The target is 2,4-dihydroxyhept-2-ene-1,7-dioic acid aldolase from Jejuia pallidilutea.

Target sequence: MSIGSWLTIPHQAVIEILSTAGFEWLTIDMEHSPISIETIMNLIGHIQGNNMQALVRVSKNEEVPIKRVLDAGADGVIVPMIRNKEEAIQAVNYVKYPPKGKRGVGLNRAQKYGTAFNTYQKWLEHEVVVIAQIEHIDAVNNLEDIFSVEGIDGIIVGPYDLSASMGYPGEYDRDDVNAALKRFMRLPKN

Starting minibinder sequence: GVPYYLLPKKGKRFVNVDIDDDEAVLVSSDDDDDDDEEDEKLLKKAKKVAKKARKLLDKFFGR

In silico complex, binder last:
């Protein structure tokens, strides 16, 4: 069980304040931010040093963006624009080492520069968090297939991005947009 | 912005909190009728965490 949020102001002071409030994970957004990988690695270290898990929303469902944040020490990734089972499998392949994936092996912060590679390898098999971002109507139609992929731990859905992919950005009162949201969501009442 | 809804795979629980709106959303990938009381407890805790975070951040930013 895990309570978390986005780190919208990527600063160590905000990380420490949020850790005091009781969050268990924070997500750094690399997709829509000019944050360098060096800054992301430092922020990951601050989050983890305050006893929280660090997730990163990567810029793209590609090997290099994914492996760079994981080698920097991220506890998990949010992979944008997953639309179907094949793209979900590809994301898992970029996260995991052979034989369970296709990620190239590096020795960086995550592997303690080589001194903890075997520990990292075992952690990666079972503990890494992989979240598929659903932001296209095709993904909603393929939701069960996406969820069926071993190594996917959940999805994240933005109503705006979903509505935009349907041609109606921000039009949440439309019956078709609401129906798409309801397919996989049981929203708690206000 | 528009809040992001996090839908964990069955047997996992992730709650994404929107600090600015005191909103916490727990969305189940399956209809999981056995866990409604646990889900309500988790949402209540998440709302407390969100309220505390907003109070502390407001103080830090001088609001």
């Amino acid at each position: 069980m895990s309570i978390g949020s986005w780190l919208t102001i990527p600063h160590q002071a905000v990380i420490e304040i949020l850790s005091t409030a009781g969050f268990e994970w924070l997500t750094i957004d690399m997709e829509h931010s000019p944050i360098s990988i060096e800054t992301i690695m430092n922020l990951i270290g601050h989050i983890q040093g305050n006893n929280m898990q660090a997730l990163v929303r990567v810029s793209k469902n590609e090997e290099v963006p994914i492996k760079r944040v994981l080698d920097a020490g991220a506890d998990g990734v949010i992979v944008p624009m997953i639309r179907n089972k094949e793209e979900a499998i590809q994301a898992v392949n970029y996260v995991k080492y052979p034989p369970k994936g296709k990620r190239g092996v590096g020795l960086n912060r995550a592997q303690k520069y080589g001194t903890a590679f075997n520990t990292y390898q075992k952690w990666l098999e079972h503990e890494v968090v992989v979240i598929a971002q659903i932001e296209h109507i095709d993904a909603v139609n393929n939701l069960e297939d996406i969820f069926s992929v071993e190594g996917i731990d959940g999805i994240i859905v933005g109503p705006y991005d979903l509505s935009a992919s349907m041609g109606y950005p921000g039009e949440y009162d439309r019956d078709d947009v609401n129906a798409a949201l309801k397919r996989f969501m049981r929203l708690p009442k206000n | 912005g528009v809040p992001y809804y996090l839908l964990p795979k069955k047997g996992k629980r992730f709650v994404n909190v929107d600090i600015d709106d005191d909103e916490a959303v727990l969305v189940s990938s399956d209809d999981d009728d056995d866990d409604d009381e646990e889900d309500e407890k988790l949402l209540k805790k998440a709302k407390k965490v969100a309220k505390k975070a907003r109070k502390l951040l407001d103080k830090f930013f001088g609001r």

All structures and outcomes here are computed predictions, with no experimental confirmation.

The Asn16Phe/Val17Tyr variant is predicted to bind the target about as well as the starting design. On the binder's second strand, Phe16 adds contacts with target Ser5 and Trp6, while Tyr17 keeps its backbone hydrogen bonds but loses valine's packing against target Phe23. Gain and loss may cancel. The starting design remains the template, the best design so far and the basis for the next substitutions.

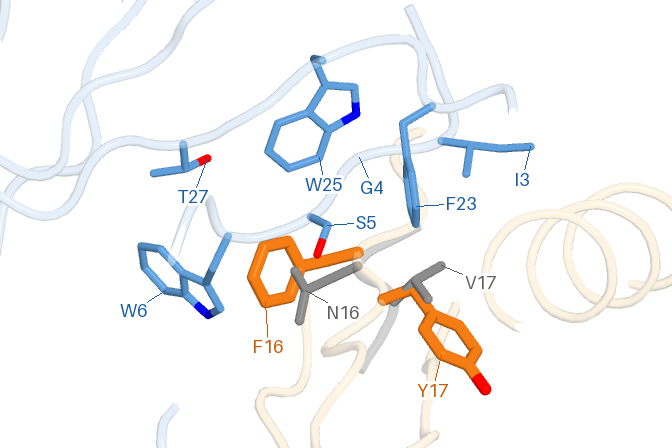
Asn16Phe/Val17Tyr near target Ser5, Trp6, Phe23 and Trp25, with old side chains gray, new ones orange and target residues blue. In every panel, a dashed line is a polar contact in that particular model; only those that persist from model to model count as bonds in the text.

The complex formed with the binder bearing Leu7Arg/Pro8Met is predicted to be tighter than with the template. On the first strand, Arg7 preserves leucine's nonpolar contacts and adds hydrogen bonds to the backbone of target Met185 and Leu187. Met8 lies against target Ile131, Asp153 and Gly154, where proline made little contact. Either could help, and both enter the template.

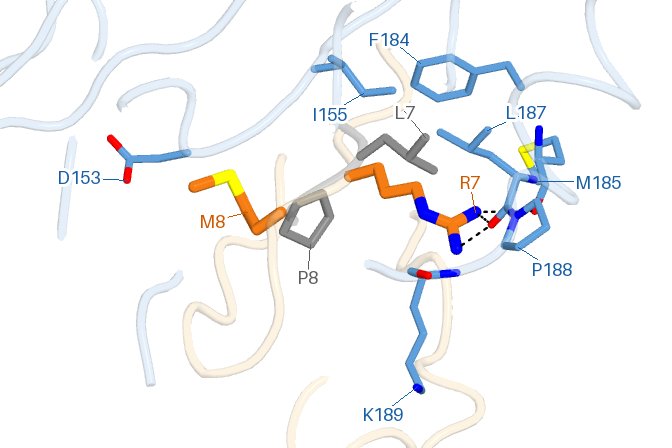
Leu7Arg/Pro8Met beside target Asp153, Ile155, Met185 and Leu187.

For Ile19Val/Asp20Leu, the predicted binding outlook is unfavorable. In this binder loop, the shorter Val19 keeps target Phe23 but exchanges Ser5 for Leu18. Position 20 has no lasting contact before or after, so leucine may simply add exposed nonpolar surface. The template is kept.

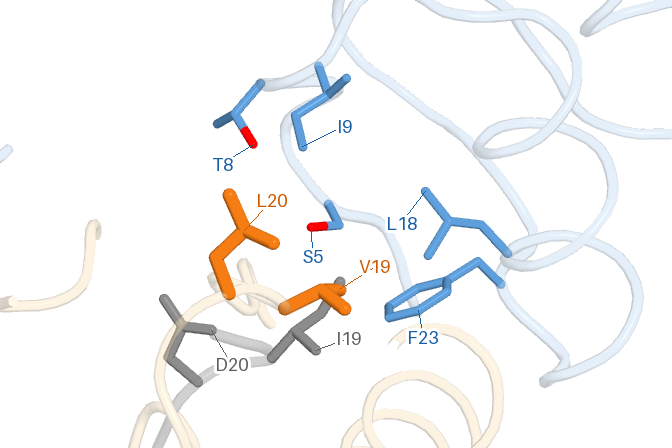
Ile19Val/Asp20Leu with target Ser5, Leu18 and Phe23.

With Arg7Leu/Val49Ile, the predicted affinity stays about level, and the template stands. Restoring leucine removes arginine's hydrogen bonds to target Met185 and Leu187, while Ile49 on the binder helix meets the same residues as valine. This hints that Met8 supplied the earlier gain, although Ile49 could be masking a loss.

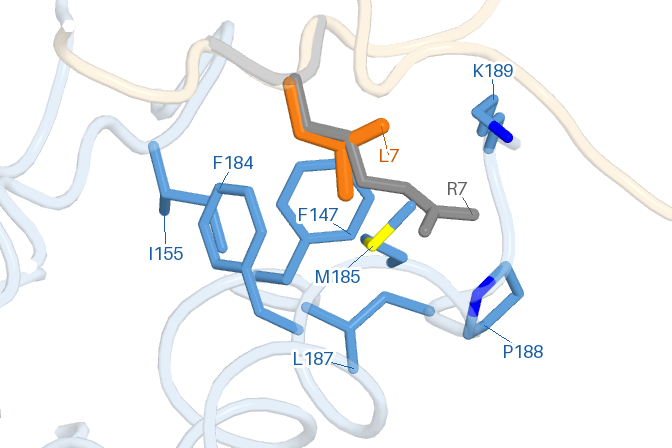
Arg7Leu among target Phe147, Ile155, Phe184 and Leu187.

The Ala46Tyr/Leu56His variant is predicted to bind less well than the template and is set aside. Both sites lie on the binder helix. Tyr46, for all its bulk, still reaches only target Ile3, and His56 largely gives up leucine's contact with target Ile17. A polar ring is plausibly a poor partner for that aliphatic side chain.

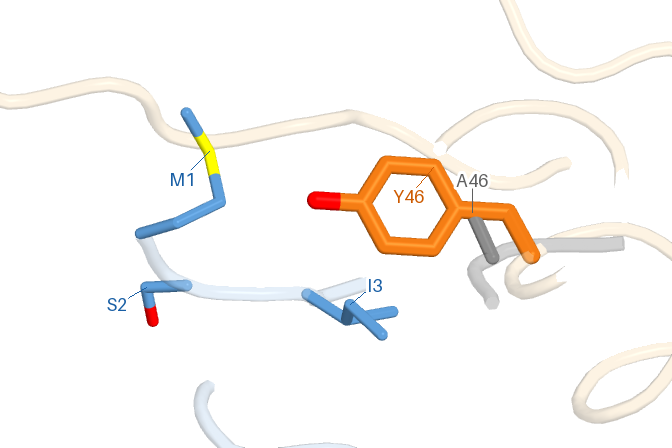
Ala46Tyr beside target Met1, Ser2 and Ile3.

The complex containing Asp31Lys/Phe60Tyr is expected to be about as tight as with the template. Loop residue Asp31 only grazes target Lys189, and its replacement finds no steady partner. On the binder helix, Tyr60 covers target Ala13 and Ile17 as phenylalanine does, so the hydroxyl appears to add little. Neither substitution is retained.

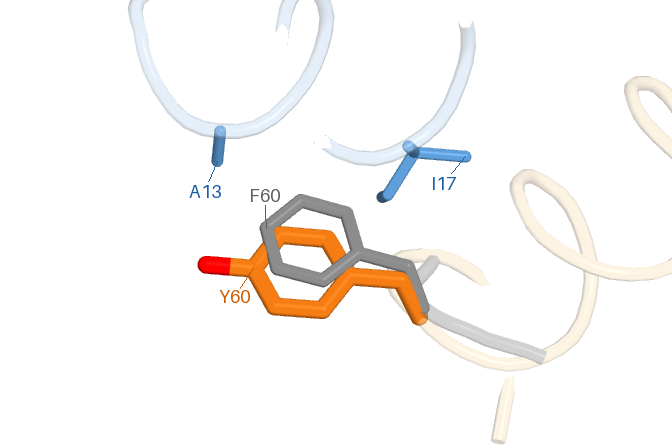
Phe60Tyr against target Ala13 and Ile17.

For Lys10Asn/Asn16Leu, the predicted binding outlook is favorable, and the pair joins the template. Loop residue Asn10 forms a backbone hydrogen bond with target Lys189, whereas lysine hardly engaged the target. On the second strand, Leu16 extends asparagine's contact with target Trp25 to Ser5 and Trp6. A nonpolar side chain should suit these tryptophans, though the two contributions cannot be separated.

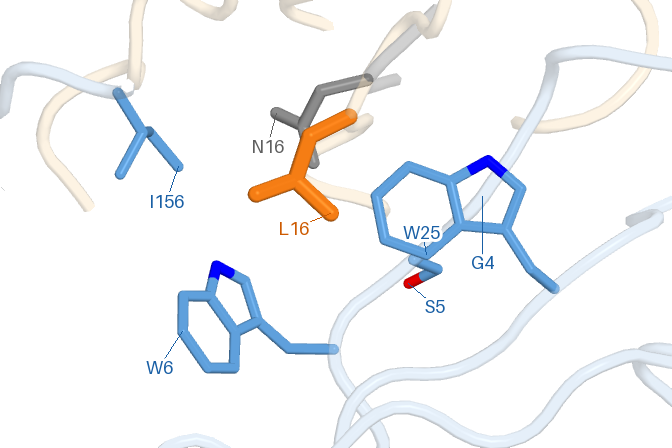
Asn16Leu near target Ser5, Trp6 and Trp25.

With Lys9Trp/Leu56Thr, the predicted affinity falls sharply. Binder loop residue Lys9 donates hydrogen bonds to the backbone of target Phe147, Val149 and Ile152. Tryptophan packs more widely but keeps only the last of these, suggesting that the clustered carbonyls prefer an ammonium group. On the helix, Thr56 still meets target Ile17, though with less nonpolar surface to offer. The template is unchanged.

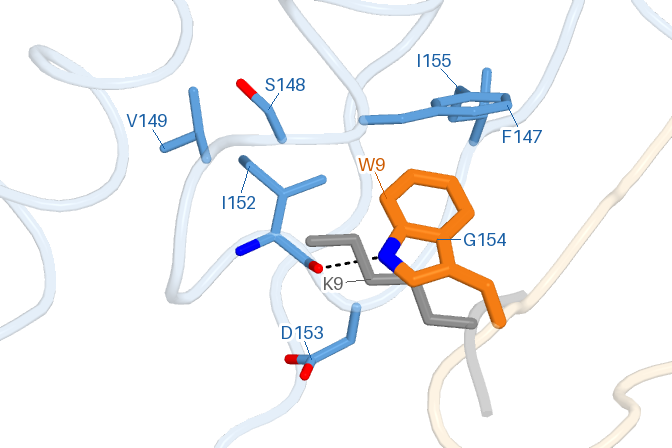
Lys9Trp beside target Phe147, Val149 and Ile152.

The Met8Phe/Leu16Phe variant is predicted to bind more weakly and is dropped. Both strand positions gain neighbors, Phe8 reaching target Val129 and Phe16 target Gly4. However, binder Tyr4 loses its hydrogen bond to target Arg57, and binder Tyr5 and Lys9 lose some packing. The rigid rings may displace nearby parts of the interface.

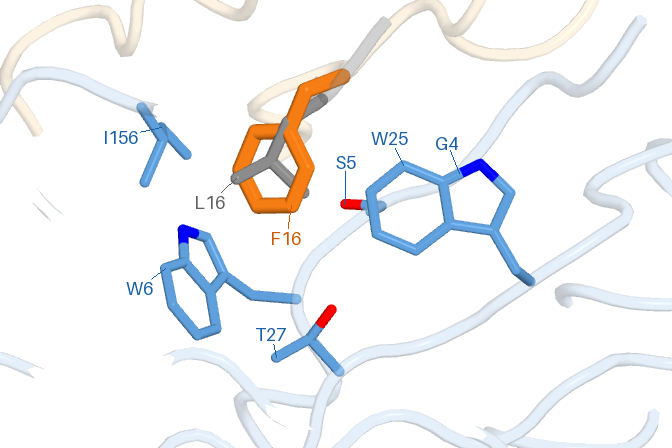
Leu16Phe among target Gly4, Trp6, Trp25 and Ile156.

The complex formed with the binder bearing Lys45Phe/Ala46Leu is predicted to be much looser, so the template stays. On the helix, Phe45 contacts target Met1 in place of Ile3, while Leu46 remains on Ile3 and binder Leu42 loses it. Both enlargements of Ala46 have accompanied losses, which suggests limited room there.

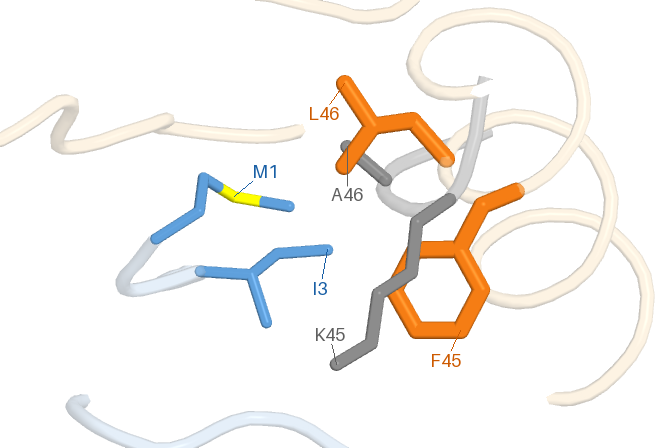
Lys45Phe/Ala46Leu with target Met1 and Ile3.

For Tyr5Asp/Leu42Ile, the computed binding outlook is negative. On the first strand, Asp5 keeps the backbone hydrogen bond to target Val157 but loses tyrosine's packing against Val157, Pro159, Leu181 and Met185. A short carboxylate probably suits this nonpolar patch poorly. On the helix, Ile42 also withdraws from target Ile3. Neither change is kept.

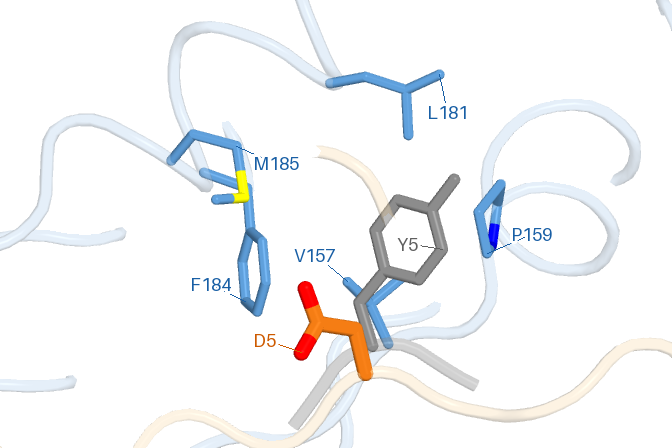
Tyr5Asp facing target Val157, Pro159, Leu181 and Met185.

With Tyr4Asn/Phe14Gly/Leu57Ile, the predicted affinity rises, and this variant becomes the template. Asn4 on the first strand gives up contacts that include target Trp6 and Arg57, Gly14 on the second sheds packing against target Trp25 and Val129, and Ile57 on the helix loses target Val14. Binder Leu6, Arg7 and Leu16 gain neighbors, perhaps because the strands settle differently, but the contacts do not readily explain the improvement.

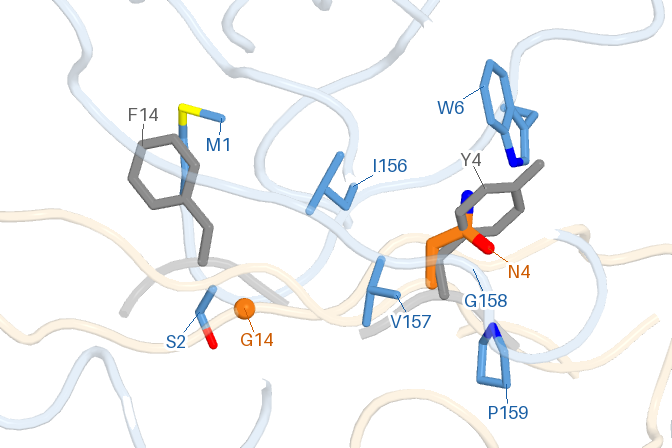
Tyr4Asn/Phe14Gly near target Met1, Ser2, Trp6 and Ile156.

The Leu16Phe/Ser28Pro variant is predicted to bind far less well and is discarded. Phe16 touches the same target residues as leucine, and loop residue Pro28 gains target Met185. Binder Val17, however, loses its backbone hydrogen bond with target Trp6. The ring may disturb strand pairing, or proline may strain the loop.

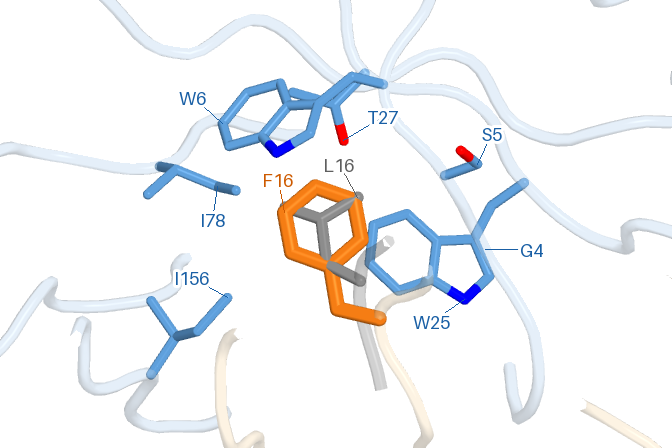
Leu16Phe beside target Trp6, Trp25, Thr27 and Ile156.

The complex containing Leu6Tyr/Val27Thr is expected to be much looser than with the template, which is retained. On the first strand, Tyr6 gains hydrogen bonds to target Met1, Ser2 and Trp25 but loses Ile131. In the loop, Thr27 abandons valine's packing against target Leu181, Lys182 and Met185. The new polar bonds apparently fail to repay the lost nonpolar contact.

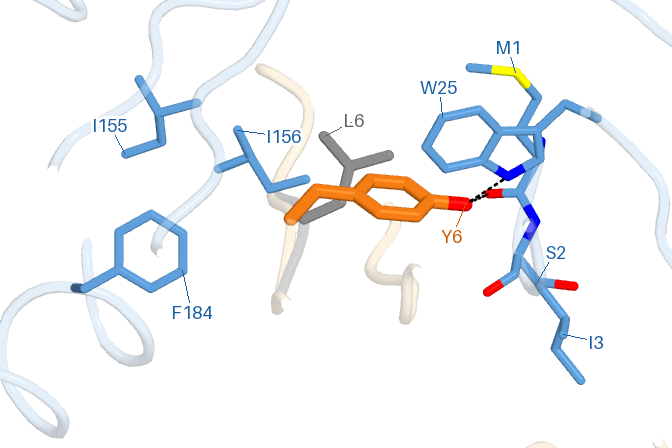
Leu6Tyr with target Met1, Ser2, Trp25 and Ile156.

For Arg13Glu/Phe61Pro, the predicted binding outlook is unfavorable, and the template stands. Position 13 on the second strand makes only marginal contact with either charge. Pro61 removes phenylalanine's packing against target Val14 and, lacking an amide hydrogen, may also fray the end of the binder helix.

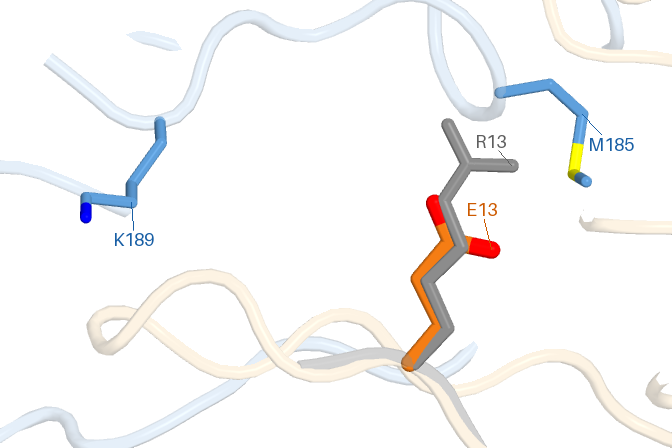
Arg13Glu near target Met185 and Lys189.

With Gly11Ala/Ile19Met, the computed affinity drops steeply, and the pair is rejected. Loop residue Met19 keeps target Phe23 but loses Leu18, while position 11 on the second strand has no steady contact in either form. These contacts hardly account for so large an effect; glycine may permit a backbone shape that alanine resists.

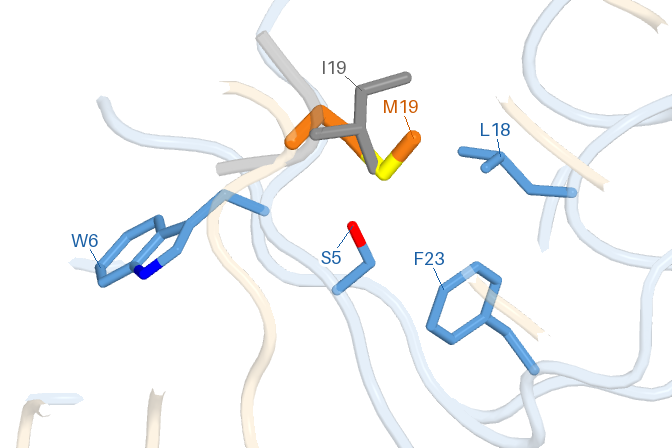
Ile19Met beside target Leu18 and Phe23.

The Asp18Asn/Val27Ile variant is predicted to bind about as well as the template and is not adopted. Both are loop sites. Residue 18 only brushes target Trp6 and Thr8, charged or not. Ile27 keeps target Leu181 and trades Lys182 and Met185 for Tyr172, possibly an even exchange of packing.

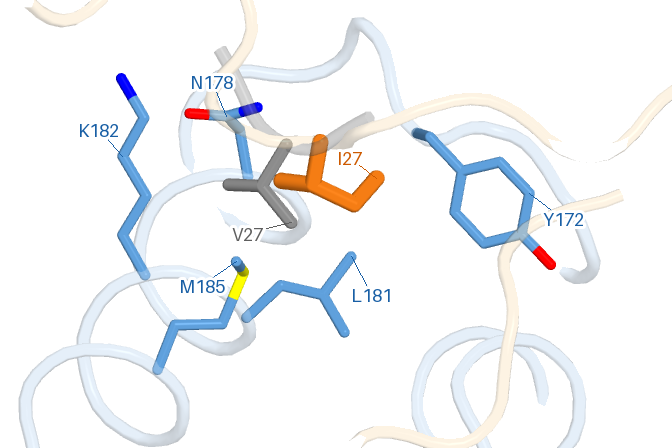
Val27Ile among target Tyr172, Leu181, Lys182 and Met185.

The complex formed with the binder bearing Asn4Phe/Val49Ala is predicted to be tighter, and both substitutions are kept. Phe4 retains asparagine's contacts with target Ile156 and Val157 and adds Trp6 and Gly158, plausibly supplying aromatic packing with no hydroxyl to accommodate. On the helix, Ala49 loses target Gly22 but holds Ala21 and Phe23. Its small size may let the helix settle, since binder Ile57 and Phe61 gain target Val14 and His11, respectively.

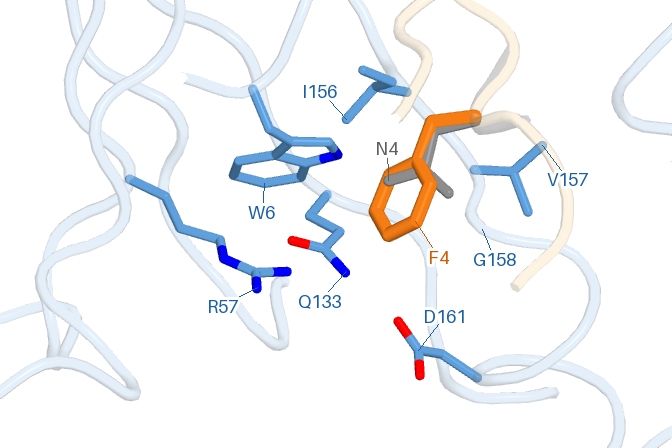
Asn4Phe against target Trp6, Ile156, Val157 and Gly158.

This last variant is the best overall and is predicted to bind far better than the starting design, with a confidently modelled interface. It carries Tyr4Phe/Leu7Arg/Pro8Met/Lys10Asn/Phe14Gly/Asn16Leu/Val49Ala/Leu57Ile.

Final sequence: GVPFYLRMKNGKRGVLVDIDDDEAVLVSSDDDDDDDEEDEKLLKKAKKAAKKARKLIDKFFGR

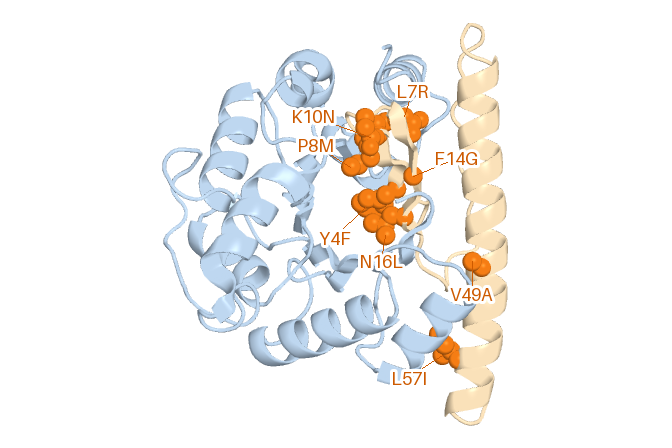
The final complex, with the target pale blue, the binder pale orange and side chains that differ from the start as orange spheres.

The predictions favor a binder whose strands pair with the target backbone, joining binder residues 5 and 7 to target Val157 and Ile155, and binder residues 15 and 17 to target Ser2, Gly4 and Trp6. Because the substitutions come in groups, individual side-chain preferences remain inferences. The favored strands carry aromatic rings at 4 and 5, leucine at 6 and 16, arginine or leucine at 7, and methionine at 8. In the loops, the predictions favor lysine at 9 for the target's backbone carbonyls, isoleucine at 19, and valine or isoleucine at 27. The helix fares best with alanine at 46 and 49 and larger nonpolar residues at 56, 57, 60 and 61, facing the surface around target Val14 and Ile17.

The changes to avoid are those that accompany predicted losses: extra bulk at binder positions 9 and 46, a ring in place of Leu16, polar replacements at 5, 6, 27 and 56, and backbone restrictions such as proline at 28 or 61 or the loss of Gly11.